# Mutating a minibinder against exodeoxyribonuclease III

The target was exodeoxyribonuclease III from Micrurus spixii.

Target sequence: MGEELNVISININGLNSAKKRRKILGKLCKEKTDIISLQEIHIQKSDEKYLEYPKLGKLFTSPADKKKKKGIAVYIREEIKTKLVFVDPNGRILMLEIWLPHKKVLFAFIYAPNEKQQEFYKNLHEKIVEFEQKNVCIIGDFNAIMAYRRDYKGEKREKKRILPKACLEMFK

Starting binder: NGFEVEIEKGKDGIEPAVALINSDDPDKPNVPFPPSRGPDPNDVYMLQIRIREVKDKDGERILKFKVSLDKLPPKDVSDD

Predicted structure:
Amino acid sequence: MGEELNVISININGLNSAKKRRKILGKLCKEKTDIISLQEIHIQKSDEKYLEYPKLGKLFTSPADKKKKKGIAVYIREEIKTKLVFVDPNGRILMLEIWLPHKKVLFAFIYAPNEKQQEFYKNLHEKIVEFEQKNVCIIGDFNAIMAYRRDYKGEKREKKRILPKACLEMFK
Amino acid sequence: NGFEVEIEKGKDGIEPAVALINSDDPDKPNVPFPPSRGPDPNDVYMLQIRIREVKDKDGERILKFKVSLDKLPPKDVSDD
């Protein structure tokens, strides 16, 4: 691991197609990356073997329990010291401890839901504080809801993604 | 407090949607959280986060984040 850790996050919108898996995972091998987080993998736990890709490194997953349009896959280069510390049952949170040269960092890889986001972020916050880590990095799909942002005159001028209050309060 | 964040435009000139560091809000959080979705819900985006250990002005080791967002070519992410 050089002086810089390169992390990529993609909401891939499904990896059930073998052709799509080959294309995107092959492309990612050409990137100089250390950690790759994919959301909405749509792969059940029984099919996780199809995600294995040794050239991308170690594979960690948070699969959905029943089907669906969920799931997280994280690939980490073999040389990076990592420890799996939490996987949620709903395919939306995967937490790893990762050692940089001088710091241990708790990474939370997320895929936030479209609904009940306040509850999701409250639970995420409680889980993060449980580990009492000083260095926390949250990466993934925050699923920020599109809304208009007002300008200095109070007029709606541009459409932006907005995070729920519970998410913002997690950083206070 | 223990980090710095720099937001970069990607190859398409797209900026990540949310950066809470250095916001106008005095209640701003001190932990970076990079956005992972782009402006068009029909497209697939790649969020790139480059993390370095650096020393701040007081000599303390902190994390520095450089964040960018790029659209992936549709051919690379299609089911075909």
């Amino acid at each position: 691991m050089g002086e810089e850790l390169n992390v990529i996050s993609i909401n891939i919108n499904g990896l059930n197609s073998a052709k799509k898996r080959r294309k995107i995972l092959g492309k990612l091998c050409k990137e100089k990356t250390d950690i790759i987080s994919l959301q909405e993998i749509h792969i059940q736990k029984s099919d996780e073997k199809y995600l294995e890709y040794p050239k991308l490194g170690k594979l960690f997953t948070s699969p959905a329990d029943k089907k669906k349009k969920k799931g997280i896959a994280v690939y980490i280069r073999e040389e990076i010291k990592t420890k799996l510390v939490f996987v949620d049952p709903n395919g939306r949170i995967l937490m790893l401890e990762i050692w940089l040269p001088h710091k241990k960092v708790l990474f939370a890889f997320i895929y936030a839901p479209n609904e009940k986001q306040q509850e999701f972020y409250k639970n995420l916050h409680e889980k993060i504080v449980e580990f009492e880590q000083k260095n926390v990095c949250i990466i993934g799909d925050f699923n920020a809801i599109m809304a208009y942002r007002r300008d200095y005159k109070g007029e709606k001028r541009e459409k932006k993604r907005i995070l729920p209050k519970a998410c913002l309060e997690m950083f206070k | 407090n223990g980090f710095e964040v720099e937001i970069e435009k990607g190859k398409d000139g797209i900026e990540p949607a949310v950066a809470l560091i250095n916001s106008d809000d005095p209640d701003k959080p001190n932990v970076p959280f990079p956005p992972s979705r782009g402006p068009d819900p029909n497209d697939v985006y790649m969020l790139q986060i480059r993390i370095r250990e650096v020393k701040d002005k007081d000599g303390e080791r902190i994390l520095k984040f450089k964040v960018s967002l790029d659209k992936l070519p549709p051919k690379d992410v299609s089911d075909d």

All structures and binding effects described here were predicted by computation, and none was measured.

## Val44Trp

Carrying Val44Trp, the binder formed a weaker predicted interaction than the starting baseline. Val44, on the fourth strand, had only grazed target Ile10, Asn11 and Ile12. Tryptophan packed against Ile12, but the binder's tail lost hydrogen bonds to target Lys23 and Ser17, so the bulky ring may have cost more than it added.

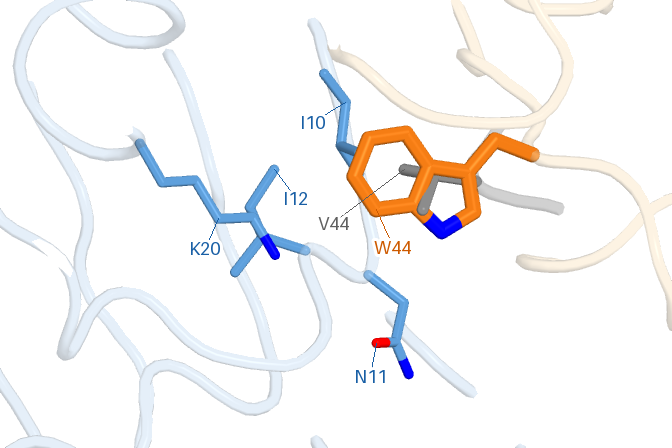
Val44Trp near target Ile10, Asn11 and Ile12, with the old side chain gray, the new one orange and target residues blue. Throughout, dashed lines are the polar contacts of just the one model drawn; the text counts only contacts that most of the models share.

## Val31Tyr and Tyr45Leu

This pair was likely neutral for binding relative to the baseline, and was not kept. On the third strand, Val31 had packed against target Phe171, whereas tyrosine found no steady partner. Position 45, on the fourth strand, stayed marginal with either side chain. Binder Phe33 and Arg37 also lost some packing, without evident cost.

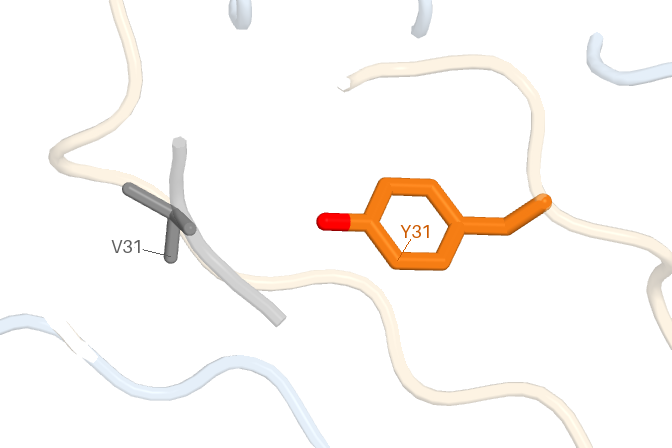
Val31Tyr, with the old binder overlaid on the new pose and no target residue close enough to draw.

## Lys75Val

Lys75Val seemed unfavorable to predicted binding, so the baseline stood. In the binder's tail, a backbone hydrogen bond to target Lys23 gave way to valine packing on Ile24. The pose shifted, and binder Ser36 lost its hydrogen bond to target Gly140, a disturbance that probably outweighed the hydrophobic gain.

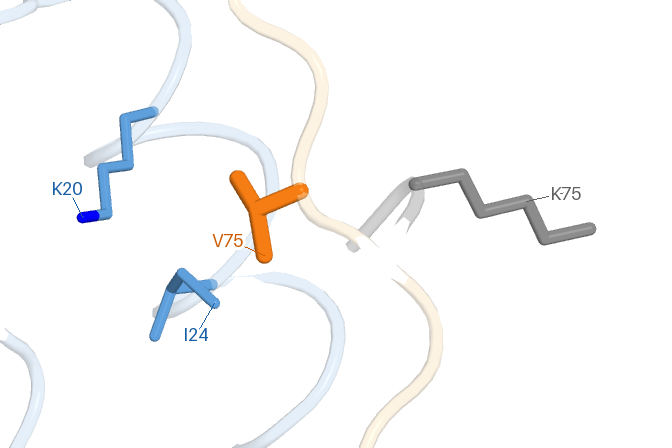
Lys75Val beside target Lys20 and Ile24.

## Arg50His

With Arg50His, the modelled interaction roughly matched the baseline's, and arginine stayed. This fourth-strand residue had rested against target Glu4. Histidine packed against and hydrogen-bonded to both Glu4 and Asn6, but such bonds may merely have replaced ones to water.

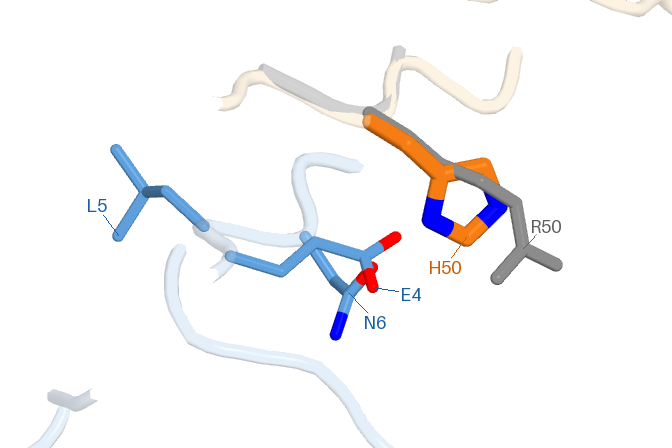
Arg50His with target Glu4, Leu5 and Asn6.

## Arg61Glu

Arg61Glu was predicted to benefit binding and entered the baseline. Both versions of this fifth-strand residue packed on target His102 and hydrogen-bonded through the backbone to Lys103, so the contacts did not explain the gain. A negative charge plausibly suited the neighboring lysine better than a positive one.

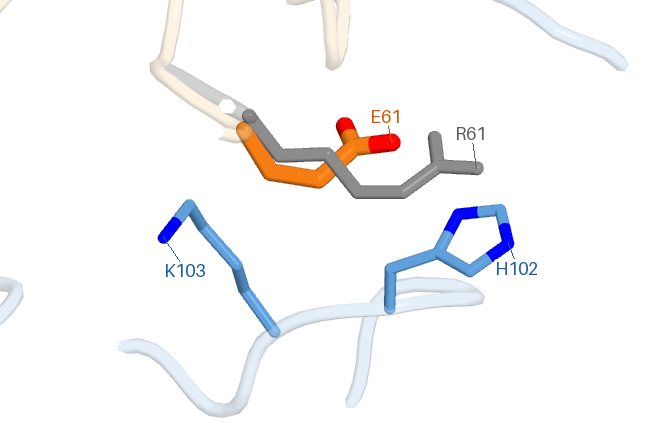
Arg61Glu beside target His102 and Lys103.

## Pro35Glu

Pro35Glu appeared favorable to binding in the prediction and was carried forward. Proline, on the third strand, had simply packed on target Ala144. Glutamate kept that contact, added packing on Phe142, and hydrogen-bonded to the backbone of Phe142, Asn143 and Ala144. Binder Ser36 also gained a hydrogen bond to target Ser9. These additions apparently outweighed the like charge of nearby target Asp141.

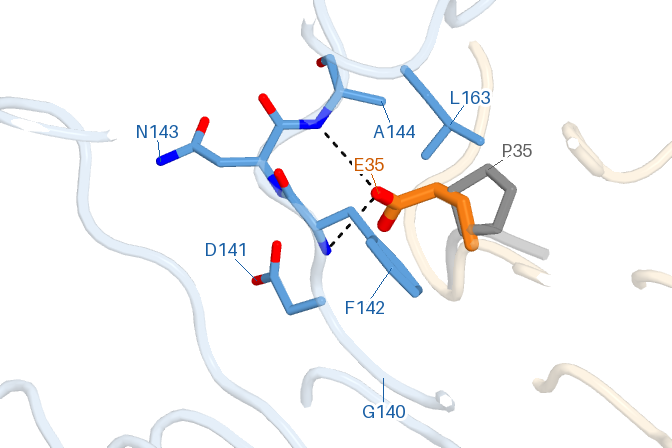
Pro35Glu alongside target residues Gly140 to Ala144 and Leu163.

## Arg37His and Gln48His

The binder carrying both histidines had a weaker computed interaction than the baseline and was dropped. Loop residue Arg37 had formed a salt bridge with target Asp141, which the shorter, mostly uncharged histidine reduced to a hydrogen bond. On the fourth strand, His48 gained packing on target Ile8. The missing salt bridge was a plausible cause, though neither mutation was tested alone.

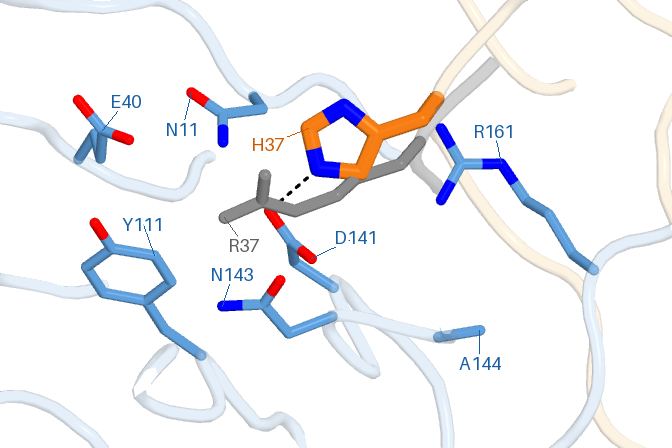
Arg37His among target residues including Asn11, Asp141, Asn143 and Arg161.

## Phe65Tyr and Asp76Tyr

Together these were expected to be neutral for binding, and the baseline was unchanged. On the fifth strand, tyrosine packed on target Cys137 as phenylalanine had. In the tail, Tyr76 still leaned on target Lys27 but gave up aspartate's salt bridge, suggesting that this charge pair was dispensable.

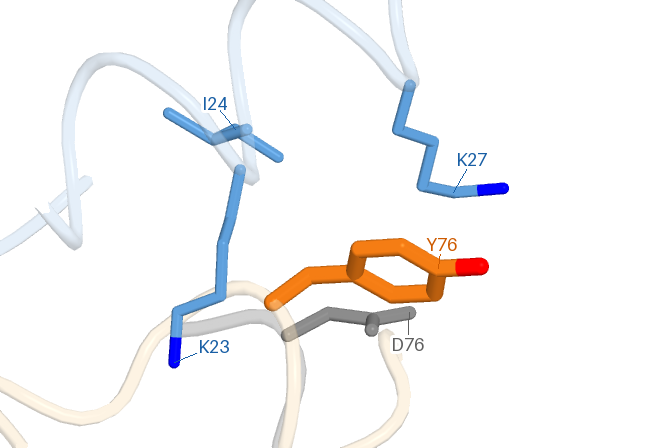
Asp76Tyr near target Lys23, Ile24 and Lys27.

## Leu47Lys and Ile51Val

This combination looked strongly unfavorable to predicted binding and was discarded. Both fourth-strand positions kept their backbone pairing with the target, but Lys47 lost leucine's packing on Ser9, and the smaller Val51 lost isoleucine's on Leu5 and Phe107. Binder Pro29 and Val31 also left target Val136. Either the added charge or the reduced hydrophobic filling could have been responsible.

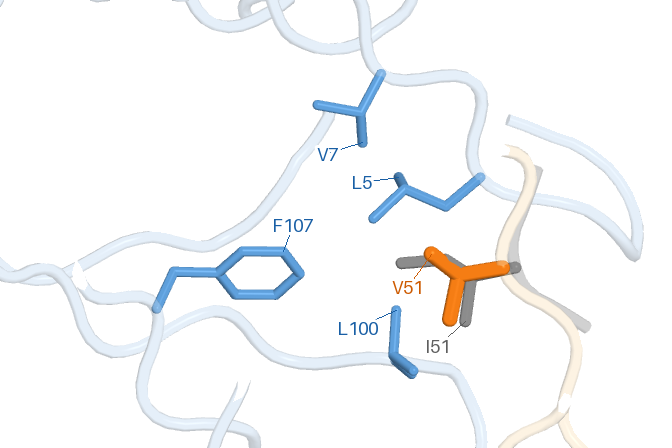
Ile51Val facing target Leu5, Val7, Leu100 and Phe107.

## Leu47Phe

Carrying Leu47Phe alone, the binder formed a far weaker predicted interaction than the baseline, so leucine remained. Phenylalanine preserved the backbone pairing and packing with target Ser9, leaving no obvious local explanation. However, binder Pro29 and Val31 again lost target Val136. The rigid ring may have fitted poorly and unsettled the third strand.

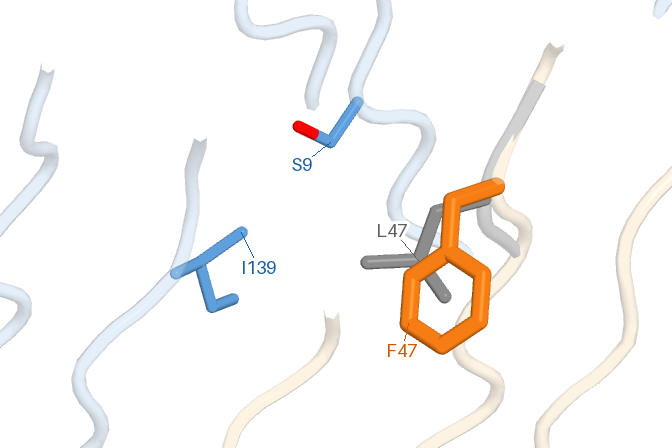
Leu47Phe with target Ser9 and Ile139.

## Phe33Ile

Phe33Ile was likely neutral for binding relative to the baseline, and was not adopted. From the third strand, phenylalanine had reached a hydrophobic patch of target Ile138, Phe142, Leu163, Cys167, Met170 and Phe171. Isoleucine lost Met170 and Phe171 but held the rest, so an aromatic ring seemed unnecessary.

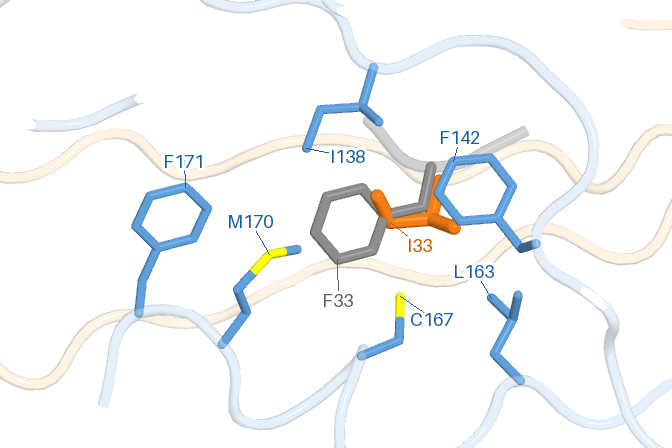
Phe33Ile with target Ile138, Phe142, Leu163, Cys167, Met170 and Phe171.

## Ile51Gln and Glu53Thr

Placed in the baseline, these fourth-strand mutations seemed highly unfavorable to modelled binding and were rejected. Polar Gln51 kept its backbone pairing with target Leu5 but lost the packing on Leu5 and Phe107. The short Thr53 lost glutamate's hydrogen bonds to target His102 and Lys103, along with its packing on Leu100, Pro101 and His102. Two likely anchors went together, so their shares could not be separated.

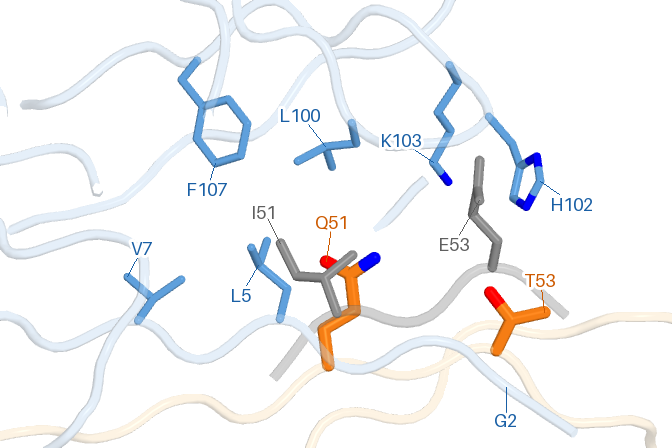
Ile51Gln and Glu53Thr near target Leu5, Leu100, His102, Lys103 and Phe107.

## Asn1Tyr and Ser36His

With this pair, the predicted interaction fell far below the baseline's, and the candidate was dropped. The N-terminal asparagine had only brushed target Lys134, and tyrosine made no lasting contact. Loop residue Ser36 had hydrogen-bonded to target Ser9 and paired backbones with Gly140. Histidine bonded to Asn11, Gln39 and Gly140 but lost both the Ser9 bond and that pairing. It may have been too large, although it was not tested alone.

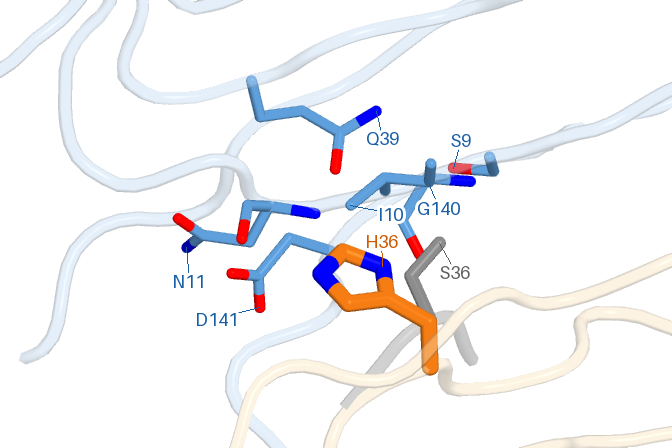
Ser36His among target Ser9, Ile10, Asn11, Gln39, Gly140 and Asp141.

## Asn1Tyr and Arg37Asp

These mutations were predicted to be very detrimental to binding, leaving the baseline in place. Tyr1 again had no stable partner. Asp37 replaced the salt bridge to target Asp141 with a like-charge encounter, while binder Glu35 lost hydrogen bonds to target Asn143 and Ala144. Repulsion would fit the earlier His37 result, though a cost from Tyr1 could not be excluded.

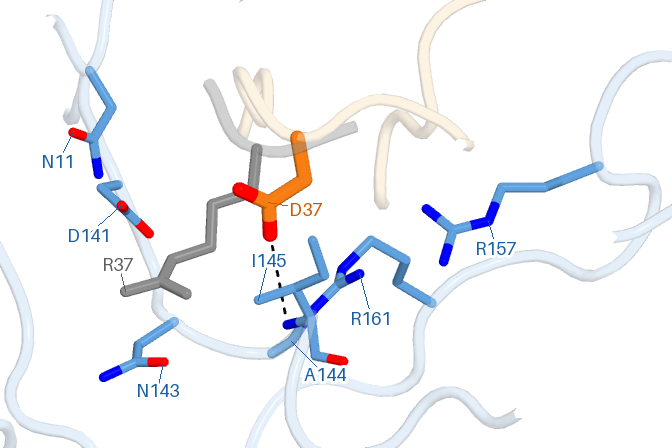
Arg37Asp near target Asp141, Asn143, Ala144 and Arg161.

## Ile51Met

Ile51Met appeared inconsequential for computed binding, and isoleucine stayed. Methionine retained the backbone pairing with target Leu5, packed on Leu5 and Phe107, and also reached Leu100. Since valine and glutamine had both lost that packing, the pocket seemed to need a sufficiently large hydrophobic side chain.

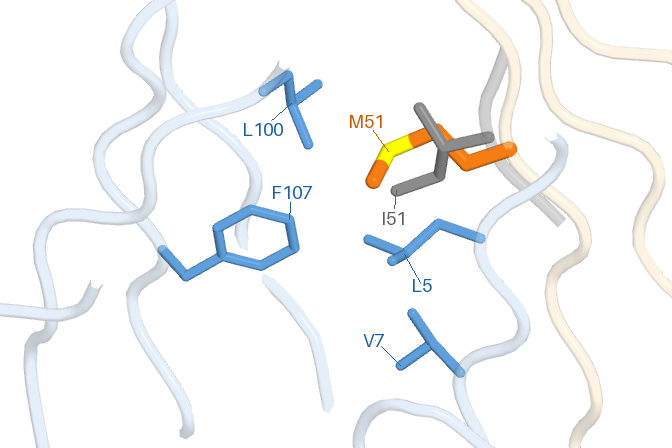
Ile51Met facing target Leu5, Val7, Leu100 and Phe107.

## Val31Tyr and Ser36Thr

Carrying these mutations, the binder formed a stronger predicted interaction than the baseline and replaced it. Tyr31 kept valine's packing on target Val136 and Ile138 but lost Phe171. Thr36 preserved serine's hydrogen bonds to target Ser9 and Gly140 and added packing on Ile10, presumably through its extra methyl group. That offered a tidy explanation, but tyrosine could also have contributed.

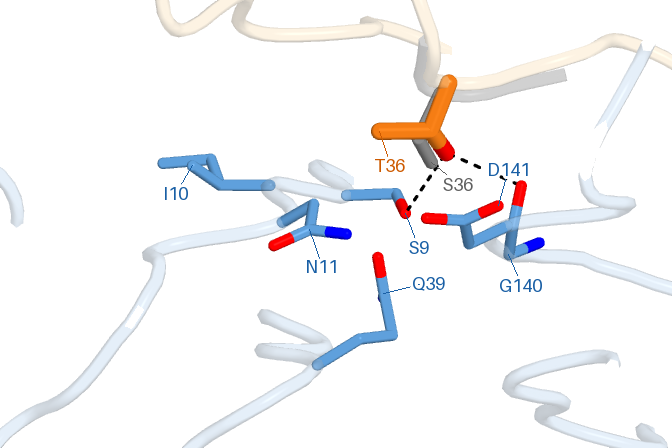
Ser36Thr with target residues including Ser9, Ile10 and Gly140.

## Leu47Phe and Leu72Ile

Relative to the baseline, this pair was likely detrimental to binding and was not kept. Phe47 still contacted target Ser9, and Ile72, in the tail, packed on target Ile10 as leucine had. Binder Thr36 lost its packing on target Ser9, perhaps through crowding. Given its earlier result alone, phenylalanine was the likelier cause.

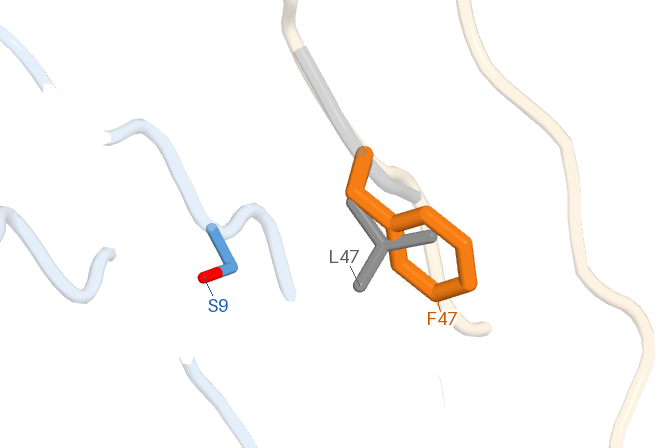
Leu47Phe next to target Ser9.

## Pro32Ala and Pro34Ile

These third-strand mutations seemed favorable to predicted binding and were both kept. The prolines had made only glancing contact, and proline lacks the backbone NH needed for regular strand pairing. Ala32 formed backbone hydrogen bonds with target Val136 and Ile138 and packed on Cys137. Ile34 continued the pairing with Ile138 and Gly140 and packed on Ile139. Completing this shared sheet probably explained the gain, though neither mutation was isolated.

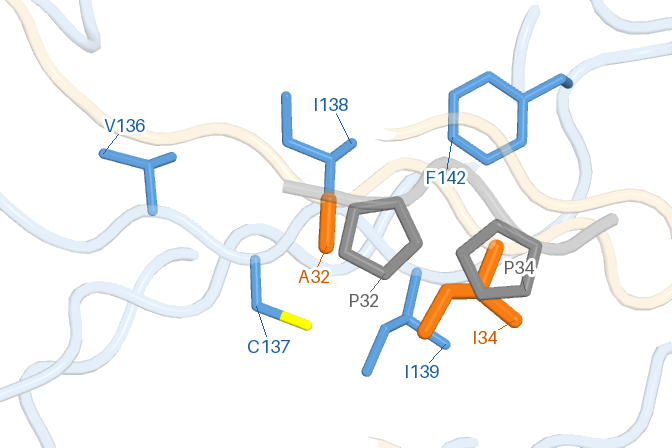
Pro32Ala and Pro34Ile along target Val136 to Ile139 and Phe142.

## The resulting binder

The best design carried Val31Tyr, Pro32Ala, Pro34Ile, Pro35Glu, Ser36Thr and Arg61Glu. It was predicted to bind far better than the starting binder, with a confidently modelled interface.

Final sequence: NGFEVEIEKGKDGIEPAVALINSDDPDKPNYAFIETRGPDPNDVYMLQIRIREVKDKDGEEILKFKVSLDKLPPKDVSDD

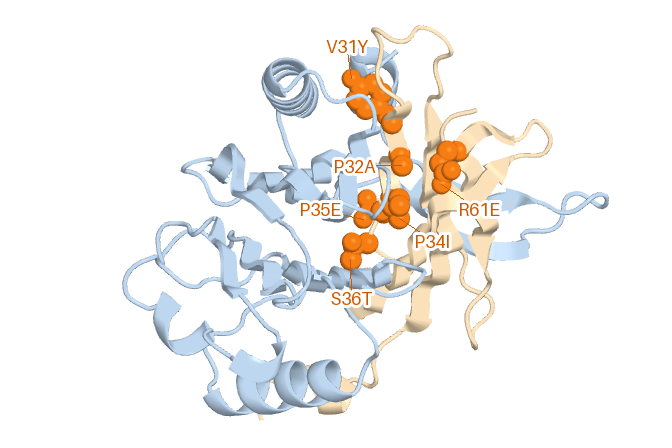
The whole final complex, with the target pale blue, the binder pale orange and the changed side chains as orange spheres.

## What this target wanted from a binder

The predictions favored pairing with two target strands: binder residues 30 to 36 along target Lys134 to Gly140, and binder residues 47 to 51 along target Leu5 to Ser9. Proline-free positions 32, 34 and 35 did best, with alanine, isoleucine and glutamate respectively.

Among the hydrophobic positions, they favored leucine at 47, isoleucine or methionine at 51, and phenylalanine or isoleucine at 33. Among the polar ones, the models preferred a small hydroxyl side chain at 36, arginine at 37 against target Asp141, and glutamates at 53 and 61 near target His102 and Lys103. The evidence for 36, 37 and 53 came from paired mutations.

The predictions argued against phenylalanine at 47, tryptophan at 44 and valine at 75. More tentatively, they disfavored lysine at 47, a smaller or polar residue at 51, histidine at 36 and loss of the positive charge at 37. Extra contacts, as at position 50, did not by themselves improve predicted binding.